Substitutions in an antibody Fv modelled against an Elizabethkingia regulator

The target is a winged helix-turn-helix transcriptional regulator from Elizabethkingia.

Target sequence: MRTTSIIANKAINKESIYDRIIKGLTKIKKGSFRDIAEASGLSEQQVWKRLSELERMGMIEYTDEIRICKISGRSVGVWRLL

Starting Fv, numbered sequentially along each chain: VH: QVQLTESGPGLVAPSQSLSITCTVSGFSLTRYQVHWVRQPPGKGLEWLVVIVSNGDTAYNSALKSRLSISKDNSKSQVFLKMNSLQTDDTAMYYCARGPSSNYWGQGTTLTVSS VL: DIELTQSPATLSVTPGDSVSLSCRASQSVRNFLHWYQQKSHESPRLLIKYADSLVSGIPSRFSGSGSGTDFTLSINSVETEDFGMYFCQQNFMFPFTFGGGTKLEIK

A model of the two together, with the target as the first chain:
């Protein structure tokens, strides 16, 4: 039985997720959404929609680099901090 | 400034092999990919292959059995080989840094004719 | 493979006209669709990247729109240097593919 409860605020969670994404991307300098998820300790689902939001805020952008995803065999774009 | 320059044999007989070199300057092959794209006379563009910064490659599957790409990062050179040339391989061959960038070579013409 | 179908094949216009060129993808490419211009004896020149982002140095009379499967390149008030071939290109999925092109020619 849990003796504590965790209260999450959606606005606080969003800022925490943004901060973790920025910290992760700072460490790796650039990466696909999967690289960012791994570096940030987040799931791919937690990351993917946040990247478009961060892009609209002017915080990140796609680079002119592509990578080949070893899992899917598809090309994936690479993000960097602005 | 970013430049890409293709060099190749010009004229090759059918069934022979093509070897074309793309020499790049103004950027590092350890950071950016290079694509090969061809264009038959009077026709559209056909993507052939890419080599990305870590050396991974992706090939146009229709041509994969005849194509190979490699690079020498220290010489800033990318190499395209194509075997078993036919007359319909006659085209302008371009190297480009990426399909979403404005960095293309001038192209080099390959004519496959007996 | 993702097929890109461009229409019309040829567009004959007078300088000063405004035109729209269509590119339809056989399946969604999201916004990974780019527009190139190619004049005789020249390499392709990138105009628009990621459906609607104007490339630095390209005149503002060029614009792009669309997402998914339907894309448009617009040229507001065509100038004489704009005549030539226009190609769309997708880099969503290998193999990367180009459209068959639209020829923009003087009427």
């Amino acid at each position: 039985m849990r003796t504590t409860s965790i209260i999450a605020n959606k606005a606080i969670n969003k800022e925490s997720i943004y901060d973790r994404i920025i910290k992760g991307l700072t460490k790796i300098k650039k990466g696909s959404f999967r690289d960012i998820a791994e570096a940030s300790g987040l799931s791919e689902q937690q990351v993917w929609k946040r990247l478009s939001e961060l892009e609209r805020m002017g915080m990140i952008e796609y680079t002119d680099e592509i990578r080949i995803c070893k899992i899917s065999g598809r090309s994936v774009g690479v993000w960097r901090l602005l | 400034q970013v430049q890409l320059t293709e060099s190749g044999p010009g004229l090759v007989a059918p069934s022979q092999s093509l070897s074309i070199t793309c020499t790049v300057s103004g950027f590092s092959l350890t950071r950016y990919q290079v694509h090969w794209v061809r264009q038959p006379p009077g026709k559209g563009l056909e993507w052939l292959v890419v080599i990305v910064s870590n050396g991974d490659t992706a090939y146009n599957s229709a041509l994969k059995s005849r194509l190979s790409i490699s690079k020498d990062n220290s010489k800033s050179q990318v190499f395209l080989k194509m075997n078993s040339l036919q007359t319909d391989d006659t085209a302008m061959y371009y190297c480009a840094r990426g399909p979403s960038s404005n960095y293309w070579g001038q192209g080099t013409t390959l004519t496959v004719s007996s | 493979d993702i097929e890109l179908t461009q229409s019309p094949a040829t567009l004959s216009v007078t300088p000063g006209d405004s035109v729209s060129l269509s590119c339809r993808a056989s399946q969604s490419v999201r916004n990974f669709l780019h527009w190139y211009q190619q004049k005789s004896h020249e390499s392709p020149r990138l105009l628009i990247k990621y459906a609607d982002s104007l490339v630095s140095g390209i005149p503002s009379r060029f614009s792009g729109s669309g997402s998914g499967t339907d894309f448009t390149l617009s040229i507001n008030s065509v100038e004489t240097e704009d005549f030539g071939m226009y190609f769309c290109q997708q880099n969503f999925m290998f193999p990367f593919t180009f459209g068959g092109g639209t020829k923009l020619e003087i009427k």

All structures and binding outcomes are predictions from modelled interfaces, not measurements.

1. Heavy-chain H35L replaces a CDR-H1 histidine that grazes target Ile66. The candidate ranks higher and becomes the parent. Leu35 makes no lasting target contact, but heavy-chain Ser53 gains a hydrogen bond to target Glu65, and heavy-chain Asp56 meets target Lys70. The benefit is probably indirect.

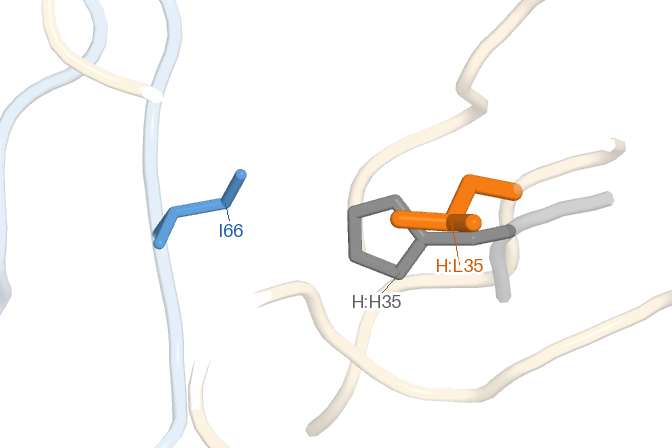
Heavy-chain H35L near target Ile66, with the old side chain gray, the new one orange and target residues blue. Throughout, dashed lines are the polar contacts of just the one model drawn; the description keeps to bonds found in a majority of the models.

2. Heavy-chain Q33D accompanies light-chain F92M. Gln33 hydrogen-bonds to the backbone of target Asp64 and Ile66, while Phe92, in CDR-L3, lies against target Arg74 and pairs backbones with Ser75. Predicted binding is weaker. No reliable binding mode emerges, so contacts cannot explain the loss.

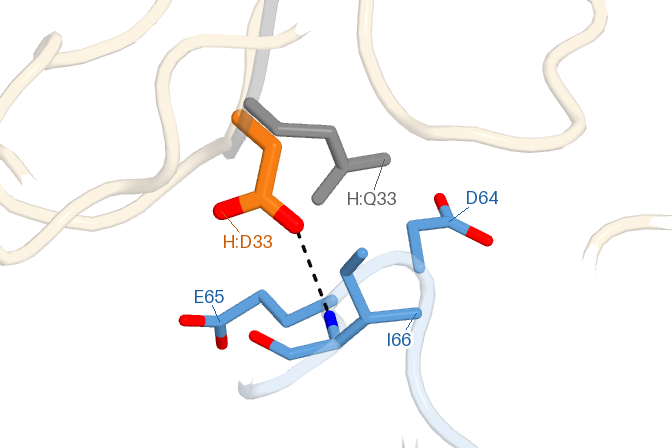
Heavy-chain Q33D with target Asp64, Glu65 and Ile66.

3. Heavy-chain Y32E/Q33E and light-chain R30K alter Tyr32, which rests against target Asp64, the backbone-binding Gln33, and Arg30, which contacts target Trp48 near Arg74. The candidate ranks far lower, with an uncertain placement. Two added carboxylates may be repelled by target Asp64 and Glu65.

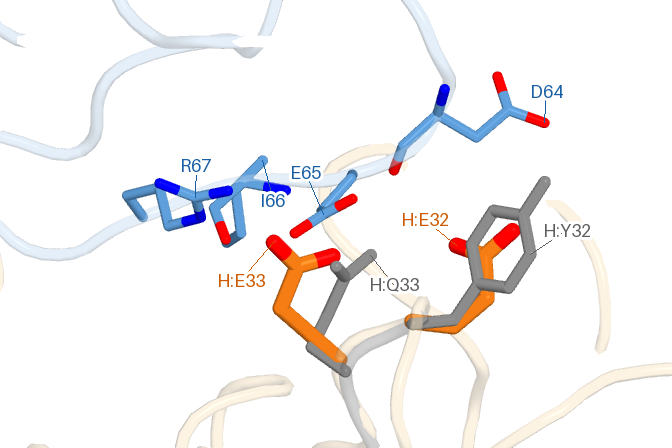
Heavy-chain Y32E/Q33E overlaid on the parent's pose, with target Asp64, Glu65, Ile66 and Arg67.

4. Heavy-chain V52T puts a hydroxyl on a CDR-H2 residue touching target Ile66 and Ile68, and light-chain F92M removes the ring beside target Arg74. The pair is predicted to be severely damaging. The model finds no dependable orientation, and neither substitution can be singled out.

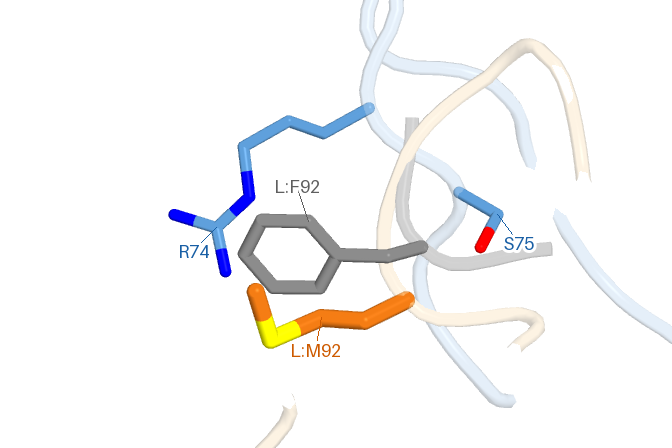
Light-chain F92M with target Arg74 and Ser75.

5. Heavy-chain A58K lengthens a residue at the edge of target Ile68, while light-chain R30L/F92L replaces side chains contacting target Trp48 and Arg74, respectively. Predicted binding is much weaker. The binding geometry is unresolved, leaving the cause open.

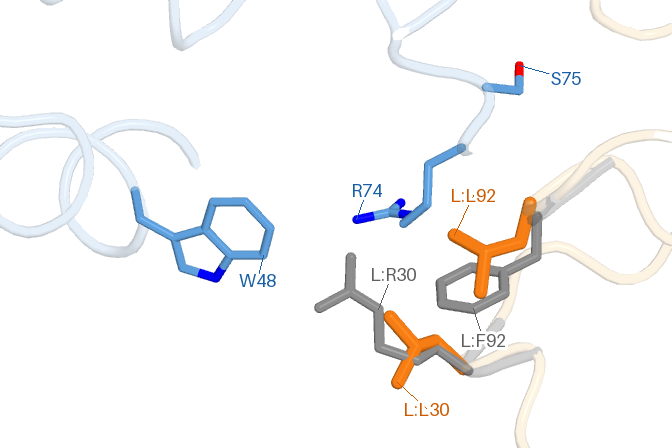
Light-chain R30L/F92L overlaid on the parent's pose, with target Trp48, Arg74 and Ser75.

6. Heavy-chain T57V is combined with light-chain R30Y/F94I. Thr57 skims target Ile68, Arg30 meets target Trp48, and Phe94 spans target Ile68, Arg74 and Ser75 while pairing backbones with Gly73. These substitutions are predicted to destabilize the complex greatly. No trustworthy structure results, though the smaller isoleucine might cover less of that surface.

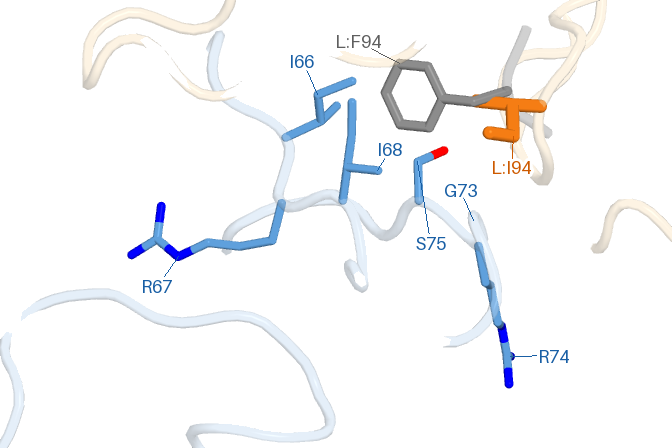
Light-chain F94I with target Ile66, Ile68, Gly73, Arg74 and Ser75.

7. Heavy-chain V52G removes the side chain against target Ile66 and Ile68, and light-chain F92Y adds a hydroxyl to the ring beside target Arg74. This candidate ranks far below the parent and cannot be placed reliably. Glycine may leave a gap or loosen CDR-H2, but its effect is not isolated.

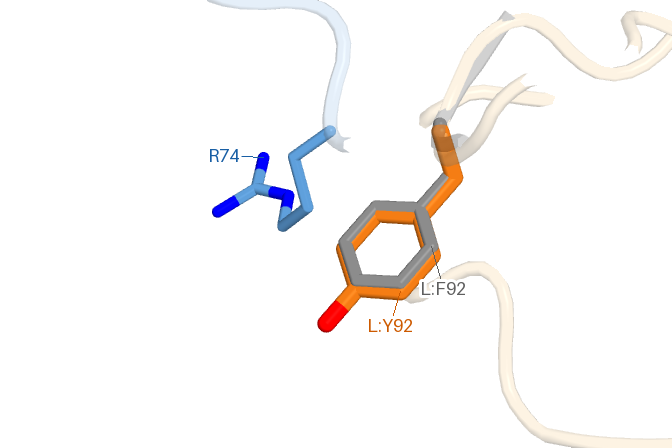
Light-chain F92Y overlaid on the parent's pose, with target Arg74.

8. Heavy-chain A58L/R97F and light-chain R30K change the alanine bordering target Ile68, the CDR-H3 arginine salt-bridged to target Asp64, and the arginine against target Trp48. Predicted binding is weaker. Leu58 reaches Ile68, but Phe97 only rests against Asp64, Lys30 has no steady partner, and heavy-chain Val52 loses both target isoleucines. The missing salt bridge plausibly contributes.

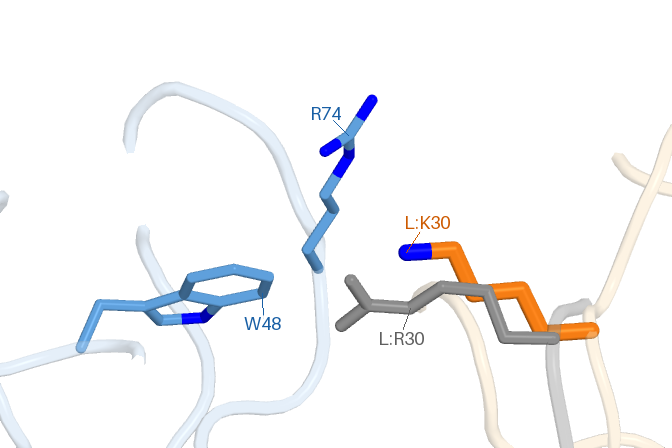
Light-chain R30K with target Trp48 and Arg74.

9. Heavy-chain Y32A/Q33D and light-chain F92M replace the tyrosine against target Asp64, the glutamine bonded to the target backbone, and the phenylalanine beside target Arg74. The combination is predicted to be advantageous and becomes the parent. Asp33 hydrogen-bonds to the target Ile66 backbone despite the nearby charge of Glu65, and Met92 retains its backbone bond. Heavy-chain Ser53, Ala58 and Pro99 gain contacts with target Arg67, Ile68 and Ile66, respectively, although Asp56 leaves target Lys70. Only Y32A separates this candidate from candidate 2, suggesting that removing the ring lets the loops settle differently.

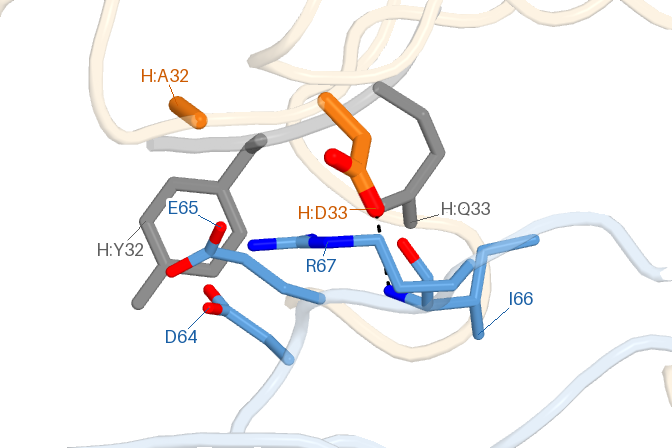
Heavy-chain Y32A/Q33D with target Asp64, Glu65, Ile66 and Arg67.

10. Heavy-chain R31Q/D56E/S101K changes three residues in marginal contact: Arg31 with target Lys30 and Glu65, Asp56 with Ile68, and Ser101 with Asp64. The set is predicted to be tolerated, ranking about level, and the parent is retained. Gln31 hydrogen-bonds to target Lys30, Glu56 remains peripheral, and Lys101 finds no stable partner. Any gains and losses appear small or offsetting.

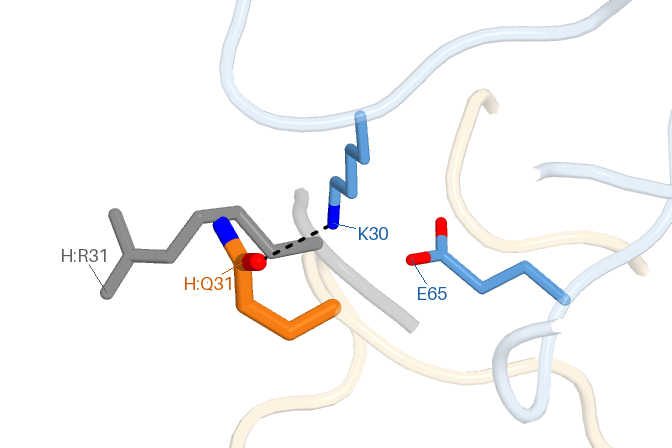
Heavy-chain R31Q with target Lys30 and Glu65.

11. Light-chain N91A shortens a CDR-L3 residue whose backbone hydrogen-bonds to target Ser75. The candidate ranks lower. Ala91 only brushes Ser75, and a new contact between heavy-chain Pro99 and target Asp64 does not compensate. The asparagine side chain may hold its own backbone in position for the bond.

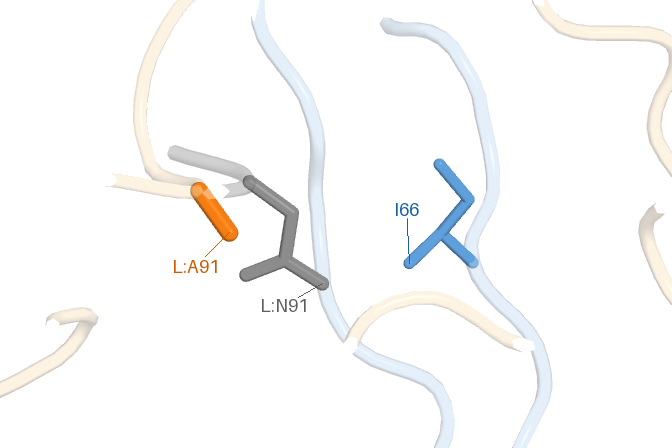
Light-chain N91A near target Ile66.

12. Light-chain F32L/M93W exchanges residues that lie against target Tyr62 and Arg74, respectively. Predicted binding is stronger, and both substitutions are carried forward. Each contact persists, and light-chain Met92 now also touches Arg74. An indole offers arginine a broad face for cation–π interaction, a possible explanation, although Leu32 may share the credit.

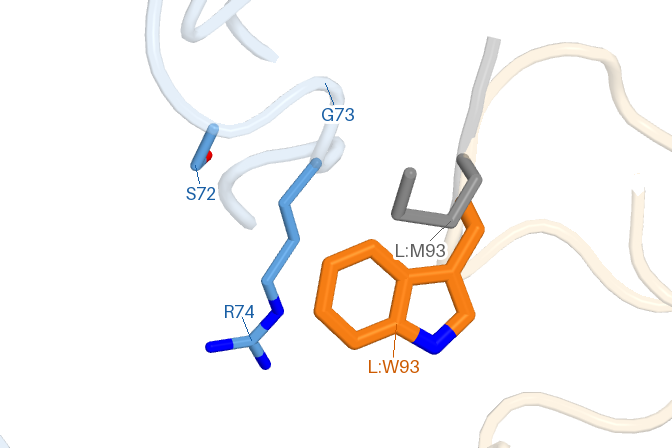
Light-chain M93W with target Ser72, Gly73 and Arg74.

13. Heavy-chain R31S/L35H/V52T replaces Arg31, at the fringe of target Lys30 and Glu65, Leu35, which lacks a steady contact, and Val52, against target Ile66 and Ile68. The set is predicted to stabilize the complex and becomes the parent. Thr52 keeps only Ile68, but heavy-chain Asn54 meets target Arg67, and Asp56 contacts target Ile68 and forms a salt bridge with Lys70. CDR-H2 seems better seated. With His35 restored, and V52T previously part of unfavorable candidate 4, both positions may depend on context.

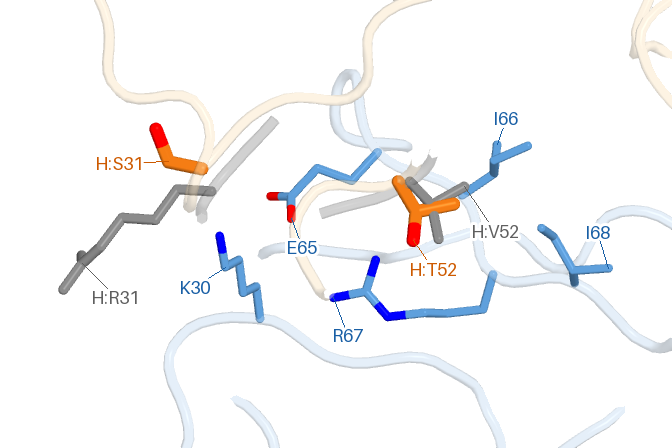
Heavy-chain R31S/V52T with target Lys30, Glu65, Ile66, Arg67 and Ile68.

14. Heavy-chain S31H/D56V/R97F alters the peripheral Ser31 and the residues salt-bridged to target Lys70 and Asp64. Predicted binding is far weaker, and no credible arrangement emerges. Neither valine nor phenylalanine can pair with a charge, so losing both bridges is a likely cause.

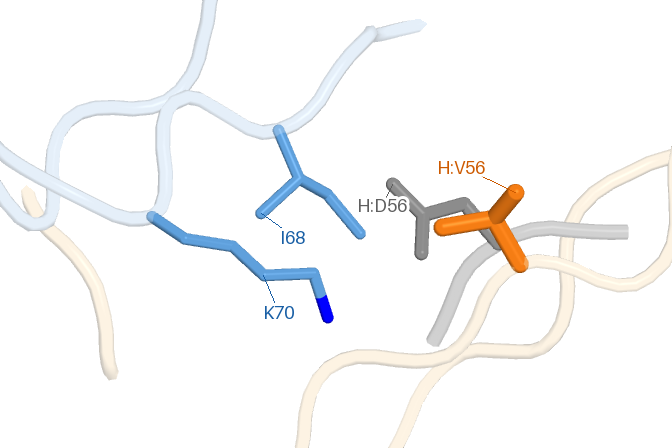
Heavy-chain D56V overlaid on the parent's pose, with target Ile68 and Lys70.

15. Heavy-chain S31R/D33Q/N54D changes the serine near target Lys30 and Glu65, the aspartate bonded to the target Ile66 backbone, and the asparagine against target Arg67. The candidate ranks lower. Asp54 gains a salt bridge to Arg67, and Gln33 bonds to the backbone of target Asp64 and Ile66. However, light-chain Asn31 loses its hydrogen bond to target Glu55, and light-chain Leu32 and Tyr50 leave target Tyr62. Local gains may come with an unfavorable shift of the Fv.

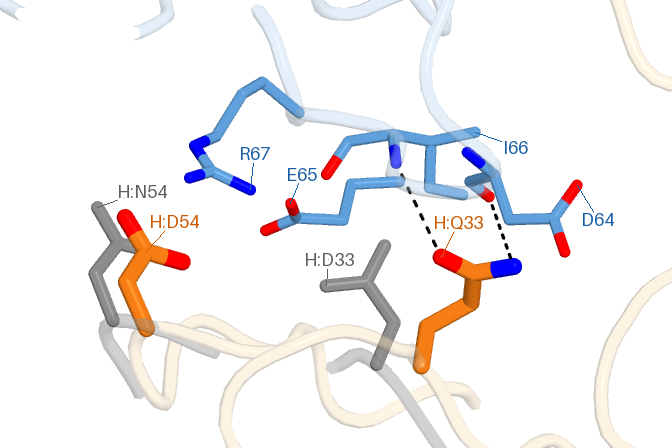
Heavy-chain D33Q/N54D with target Asp64, Glu65, Ile66 and Arg67.

16. Heavy-chain D33Q alone replaces the aspartate that lies against target Glu65 and bonds to the Ile66 backbone. It is predicted to be strongly damaging. Gln33 adds a backbone bond to target Asp64, but heavy-chain Asp56 loses target Ile68 and Lys70, and light-chain Asn31 loses target Glu55. In this background, the longer side chain probably displaces other contacts. The milder decline of candidate 15 suggests that S31R/N54D partly compensates.

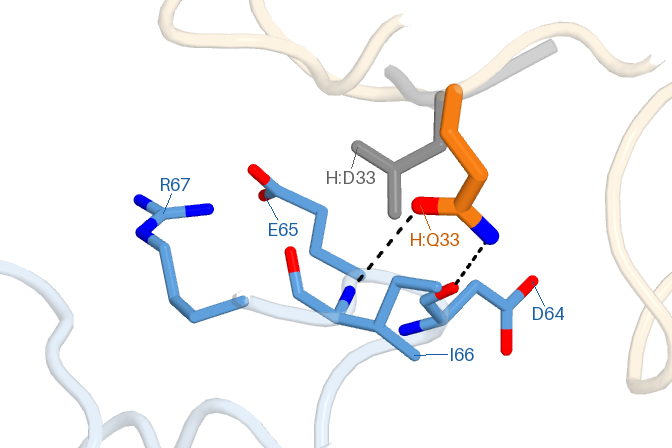
Heavy-chain D33Q with target Asp64, Glu65, Ile66 and Arg67.

Candidate 13 is the best overall, ranking far above the start with a confidently modelled interface. It carries heavy-chain R31S/Y32A/Q33D/V52T and light-chain F32L/F92M/M93W.

Final sequence: VH: QVQLTESGPGLVAPSQSLSITCTVSGFSLTSADVHWVRQPPGKGLEWLVVITSNGDTAYNSALKSRLSISKDNSKSQVFLKMNSLQTDDTAMYYCARGPSSNYWGQGTTLTVSS VL: DIELTQSPATLSVTPGDSVSLSCRASQSVRNLLHWYQQKSHESPRLLIKYADSLVSGIPSRFSGSGSGTDFTLSINSVETEDFGMYFCQQNMWFPFTFGGGTKLEIK

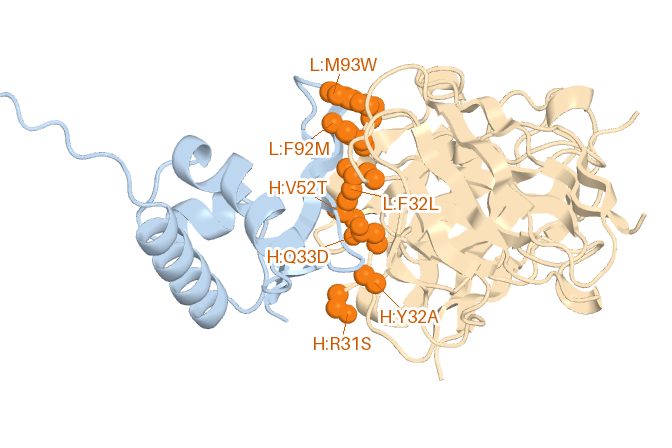
The final complex, with the target pale blue, the Fv pale orange and side chains differing from the start as orange spheres.

The predictions favor a binder that covers target Ile66, Ile68, Arg74 and Ser75 and pairs with the surrounding charges. On the heavy chain, they favor Arg97 opposite target Asp64, Asp56 opposite Lys70, and a small Ala32 beside a short Asp33 that binds the target backbone. Heavy-chain Thr52 and Ala58 supply compact contacts with target Ile68, while Ser53 hydrogen-bonds to target Glu65 and Arg67.

On the light chain, the favored design sets aromatic Phe94 and Phe96 across the target's isoleucines and Ser75, places Met92 and Trp93 against target Arg74, and keeps Asn91 for its backbone bond. Light-chain Asn31 provides a polar partner for target Glu55, with Leu32 and Tyr50 covering target Tyr62.

The clearest substitutions to avoid are light-chain N91A and, in the final background, heavy-chain D33Q. Hydrophobic replacements of the salt-bridging residues, paired glutamates at heavy-chain 32 and 33, and glycine at heavy-chain 52 also appear unfavorable, though only combinations were tried. An added local bond is not predicted to help when it costs contacts elsewhere.